Researcher: A valine in one helix of this HAD-IB family hydrolase from Paracoccaceae lies at the heart of the site our nanobody covers.
Target sequence: MPDIRPAPSLAVFDVDETLIECKSMFSFLEFAFREVAGDTGGAQAYRAALYELQTARETEPREVVNRLFYRNFSRWSLDQLAELSQEWFARSKARSFYVPEVLNRFRQHQAQGHETVLLSGSANFIVAPIADDLGATGILAIALKRLPDGTTDGQIEGIQTIGEGKAAALRNLIQARGPYVRTFGYGDHQSDLPFLAICDEAYCAHPADRPAPEWAEAIQSFPIHGQASTAGSITA
Starting nanobody: QVQLQESGGGLVQPGGSLRLSCAASGTNIRLIEMGWYRQAPGKERELVASIGSAGGTKYAESVEGRFTISRDNVKNTLYLQMNSLKPEDTAMYYCRDGFMDSWGQGTQVTVSS

This is the structural model for those sequences.
């Protein structure tokens, strides 16, 4: 009977500091501000935005600070943001960008015919050039509201893909496109535990010169070599 | 550093026309909202016209149909074409960068009856 097909398998990758070496949303914000106001003015604007976010973090949960981050794109053209993101990616890829061990695992999933999905707290337009470069099957990331004039007000539309929102987005994907015979998850931070817990096989990317962090005790270790984030970080 | 240099102001008779220019440096005006504001003696500074990064324009009710905001992204210059000028249009006109919240020094427009 030719109508029975095996169920596919799914590999889900956190992006920042898992698949790539930087925090893409902050790297992109700095790039965009420098494109507007040059090295001096852009750096000043970026530092001011970071100060506001750092101040908010003293009293607000990650979800609120992440929403505040996206307000920095208020009044920007979404088409121009997508164009800037393509340029940002081209410049980023010209340097050491992908985490080699995680990239190799991504390619192994592709070679086995697995669906590959990028899962990120960064905006869809930031993740899109990465997904296109890798040939990923899909993206689960932040959508910003498009206003009638083609700009955004920086509001998040739909699921905010951080923490529990990552798990919710992944459950929705599995319900819509599954069942999957096997699911694999890759993350690097305790906030990834909700989505990692959904997966049949879950991996924590961590520096090879250290044991896996305590929060990852119940999931598989995935050592990576010589990798340390150099992108601006509020959550260090 | 953002610098905005207005020009094109002057004395004009009622019904006349002027074109204001704002040459910008240190900012890429195609990516941001830009605006023209004016301040008459004894009054608050008010929005005259704005143009968004996606090209959408807005006008104060008192100038709609008479004034046109535009920009030349290659020259990095903002314009305000002012037609059918009235004495109540007399004011200092300012260019504003909506991203850095920077202002020019202004250019005086005087419409004498």
Numbering runs sequentially along each chain. What does the interface look like?

Modeller: All structures and binding changes here are predictions, not laboratory measurements. That valine is target V36, surrounded by binder N28, L31 and I32 from CDR1 and F99 from CDR3. Nearby, a target loop carries R75, W76 and S77, and binder E33 forms a salt bridge with R75. This design is our first baseline.

Researcher: Briefly: S53F/M100T and predicted binding?

Modeller: Impairs it greatly. In CDR2, S53 hydrogen-bonds to the backbone of target R75 and S77, while M100 in CDR3 only grazes target G41. The variant has no reliable pose. Phenylalanine may be too bulky against that loop, but either substitution could be responsible.

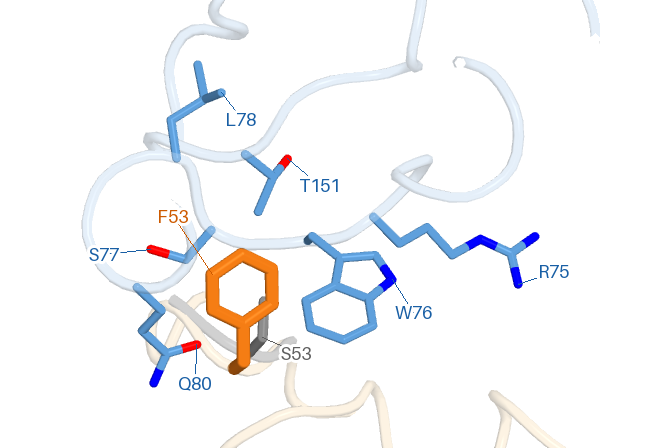
S53F laid onto the baseline pose near target R75, W76 and S77, with the old side chain gray, the new one orange and target residues blue. Each close-up shows one of several predicted models, with close polar atoms joined by dashes; the description keeps to bonds found in a majority of the models.

Researcher: How is the computed thermodynamic favourability of binding affected by T27Y/R30H?

Modeller: It goes down. Both positions are in CDR1: T27 brushes target V36 and A37, and the backbone of R30 hydrogen-bonds to target Q80. Histidine could in principle keep a backbone bond, so these contacts don't explain the loss, and the variant's placement is uncertain.

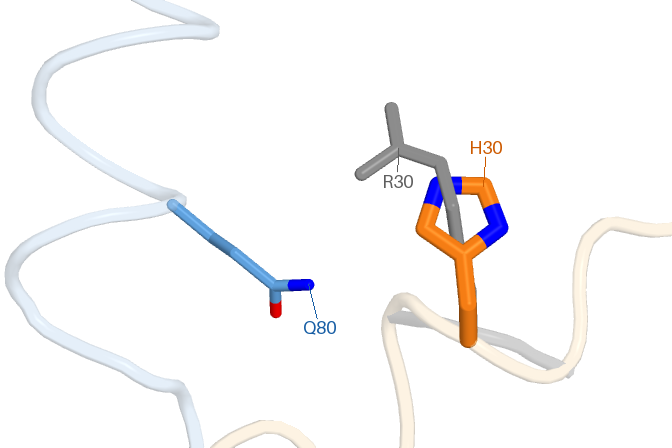
R30H beside target Q80.

Researcher: Is the L31V/G98D variant a stronger predicted binder than the baseline?

Modeller: No, far weaker, with no dependable pose. L31 rests against target E35, V36 and Q80, which the shorter valine may struggle to span. G98 in CDR3 has no consistent contact, but aspartate adds charge and restricts the backbone, so it is also a suspect.

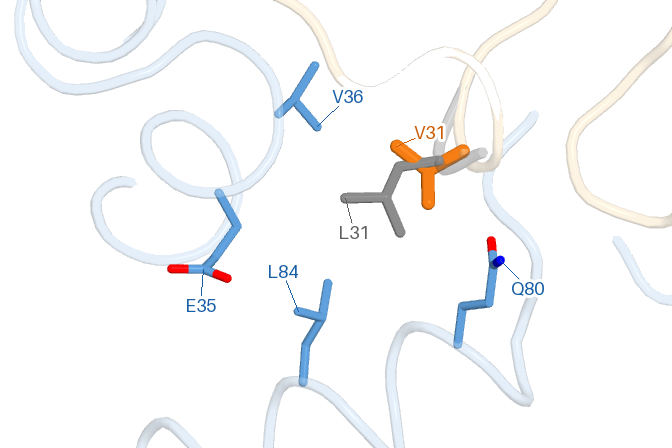
L31V laid onto the baseline pose among target E35, V36, Q80 and L84.

Researcher: Tell me if N28T/S53T compromises modelled binding.

Modeller: Yes, it is compromised, and the pose is unresolved. N28 packs against target V36, and their backbones share a hydrogen bond. Threonine keeps the hydroxyl of S53, but branches close to the main chain, which might disturb the fit at either position.

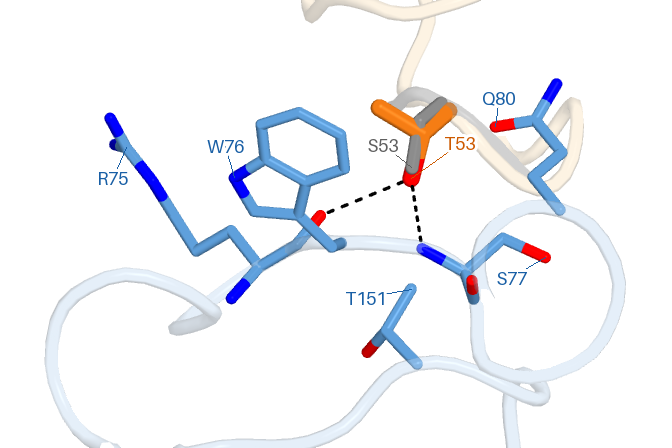
S53T beside target R75, W76 and S77.

Researcher: Briefly: G26V/M100Y and predicted binding?

Modeller: Improves it. V26 in CDR1 only skims target V36 and A37, as glycine does. Y100, however, lies against target A37, where methionine merely grazes G41. Elsewhere, T27 now packs against V36, the G98 backbone hydrogen-bonds to target R75, and D101 forms a salt bridge with that arginine. A flat ring covering the small alanine may help seat CDR3, though neither substitution appears alone. This becomes the baseline.

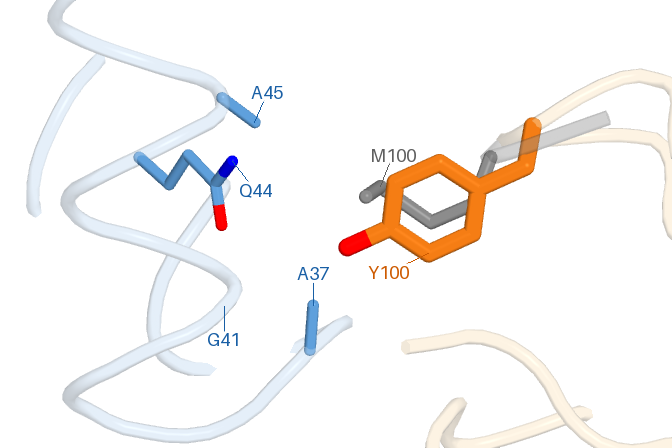
M100Y beside target A37, G41, Q44 and A45.

Researcher: How is the computed favourability of binding affected by V26P/F99L?

Modeller: It drops sharply, and no clear pose emerges. V26 is peripheral, whereas F99 nestles against target F33, V36 and A45. Leucine may fill that hydrophobic patch less well than an aromatic ring, although proline could also distort CDR1.

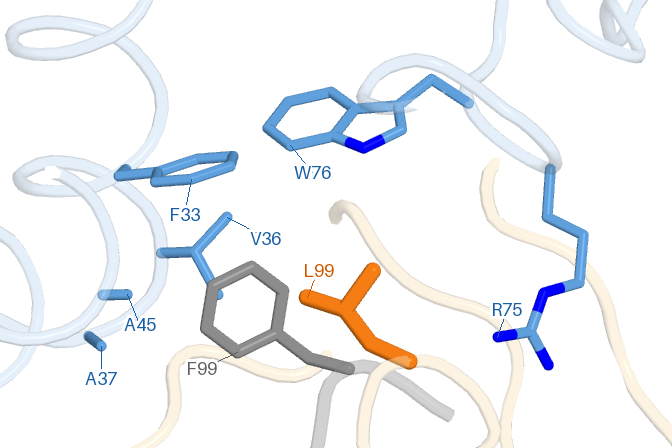
F99L laid onto the baseline pose among target F33, V36, A37 and A45.

Researcher: Is L31T/G98Y predicted to bind more strongly than the baseline?

Modeller: No, much more weakly, without a trustworthy pose. Threonine is shorter and more polar than L31, probably a poor cover for target V36. Tyrosine adds bulk just where the G98 backbone meets target R75. Either could undo the interface.

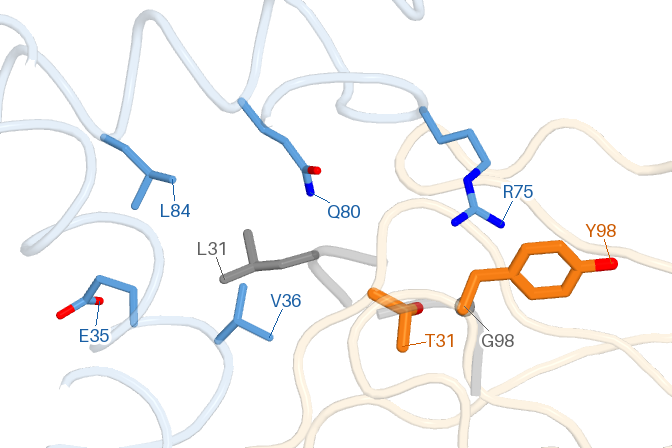
L31T/G98Y laid onto the baseline pose near target E35, V36, R75 and Q80.

Researcher: Tell me if I32R/Y100W compromises modelled binding.

Modeller: Yes, severely, and the nanobody has no settled placement. I32 makes a hydrophobic contact with target V36, where arginine's charge would be costly to bury. Tryptophan stays aromatic but may be too large for the place Y100 occupies against target A37.

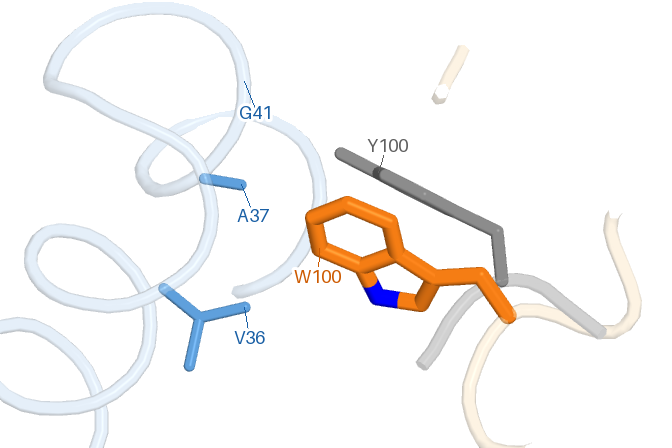
Y100W laid onto the baseline pose near target V36, A37 and G41.

Researcher: Briefly: I32Y/D101Y and predicted binding?

Modeller: Impairs it greatly, leaving the pose in doubt. Tyrosine at 101 cannot keep aspartate's salt bridge with target R75, and at 32 it may crowd target V36. Their separate effects are unknown.

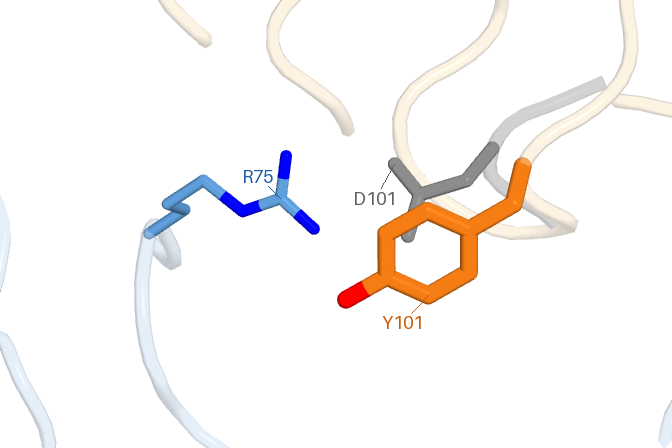
D101Y laid onto the baseline pose beside target R75.

Researcher: How is the computed favourability of binding affected by T27V/S53N?

Modeller: It falls steeply. V27 keeps threonine's packing against target V36. N53 loses serine's bond to the target R75 backbone, but keeps one to S77, adds one to Q80, and packs against W76, S77 and Q80. These contacts don't account for so large a drop.

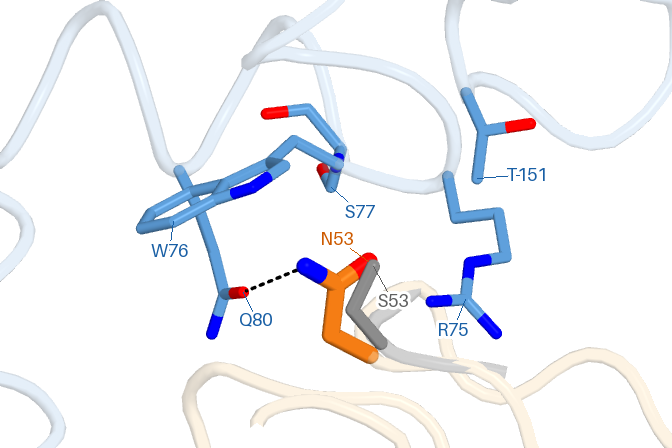
S53N among target R75, W76, S77 and Q80.

Researcher: Is the L31Y/F99I variant a stronger predicted binder than the baseline?

Modeller: No, far weaker, with no credible pose. Both substitutions reshape the packing around target V36. Tyrosine may overfill leucine's space between target E35 and Q80, while isoleucine lacks the broad face F99 presents to target F33 and A45.

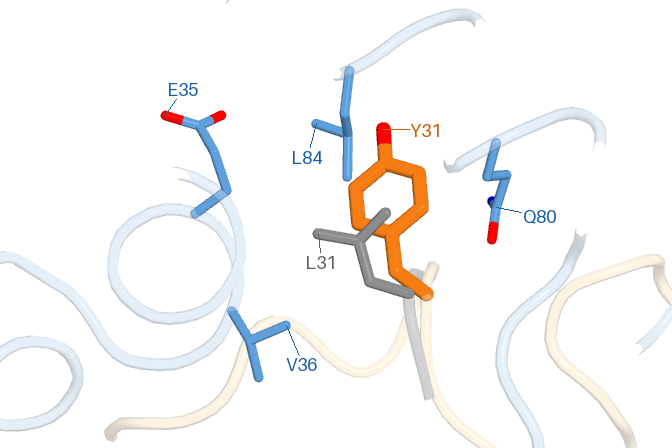
L31Y laid onto the baseline pose among target E35, V36, Q80 and L84.

Researcher: Tell me if T27L/S53P compromises modelled binding.

Modeller: It doesn't; it strengthens it. L27 reaches target A37 as well as V36. P53 gives up serine's hydrogen bonds and instead sits against target W76, S77 and T151. V26 also settles onto A37, and N28 gains a hydrogen bond to the target E35 backbone. Leucine's reach and proline's compact, rigid ring plausibly suit these surfaces, though the credit can't be divided. This becomes the baseline.

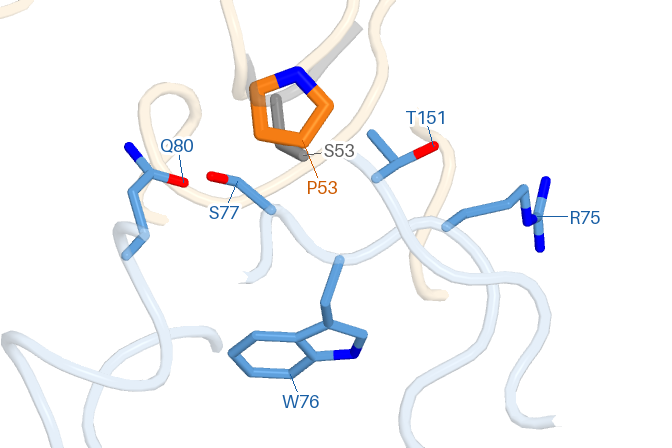
S53P beside target W76, S77 and T151.

Researcher: Briefly: N28W/P53H and predicted binding?

Modeller: Impairs it greatly, and the pose becomes unreliable. Tryptophan removes the small amide of N28, a residue bonded to the backbone of target E35 and V36. Histidine puts a larger, polar ring where proline fits against target W76. Crowding at either site is plausible.

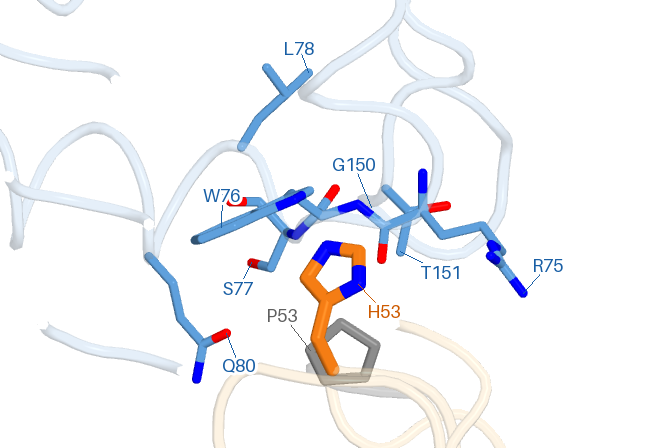
P53H laid onto the baseline pose near target W76, S77 and T151.

Researcher: How is the computed favourability of binding affected by G98I/Y100M?

Modeller: It goes down a long way. I98 packs against target R75, but glycine's backbone hydrogen bond is gone, as is the D101 salt bridge. M100 touches target A37 and G41, yet lacks the hydrogen bond Y100 makes to the G41 backbone in this baseline. V26 also loses its packing on A37, and N28 its bond to E35, suggesting that the disturbance spreads from CDR3 to CDR1.

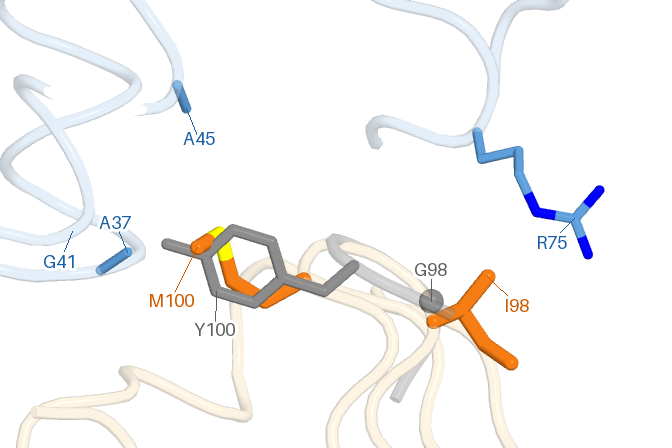
G98I/Y100M near target A37, G41, A45 and R75.

Researcher: Which design is best overall?

Modeller: The one carrying G26V/T27L/S53P/M100Y. Its predicted binding is far better than the starting design's, with moderate confidence in the interface.
Final sequence: QVQLQESGGGLVQPGGSLRLSCAASVLNIRLIEMGWYRQAPGKERELVASIGPAGGTKYAESVEGRFTISRDNVKNTLYLQMNSLKPEDTAMYYCRDGFYDSWGQGTQVTVSS

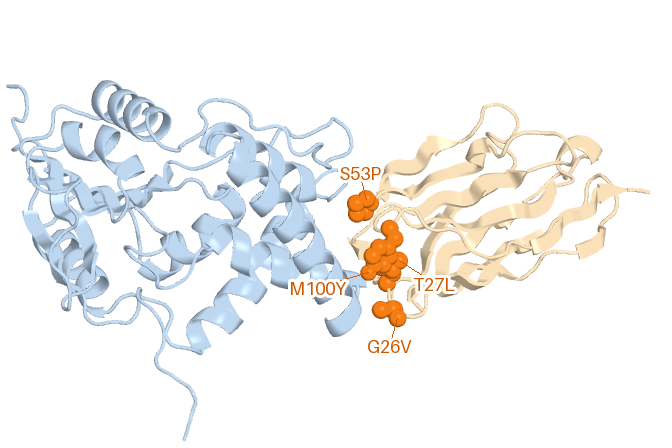
The final complex, with the target pale blue, the binder pale orange and side chains that differ from the start as orange spheres.

Researcher: What does this target want from a binder?

Modeller: The predictions favour close hydrophobic cover of target V36 and A37, supplied by binder V26, L27, L31, I32 and aromatic F99, with Y100 lying against A37 and bonding to target G41. They favour a small polar N28 against the backbone of target E35 and V36, while the R30 backbone holds target Q80. Target R75 is best met by the backbone of a glycine at 98 and an acidic side chain at 101, and target W76 by compact proline at 53.

Because substitutions come in pairs, the cautions are inferences. The predictions argue against large rings at binder positions 28 and 53, reshaping L31 or F99, charge or bulk at 32, any side chain at 98, and losing the charge of D101.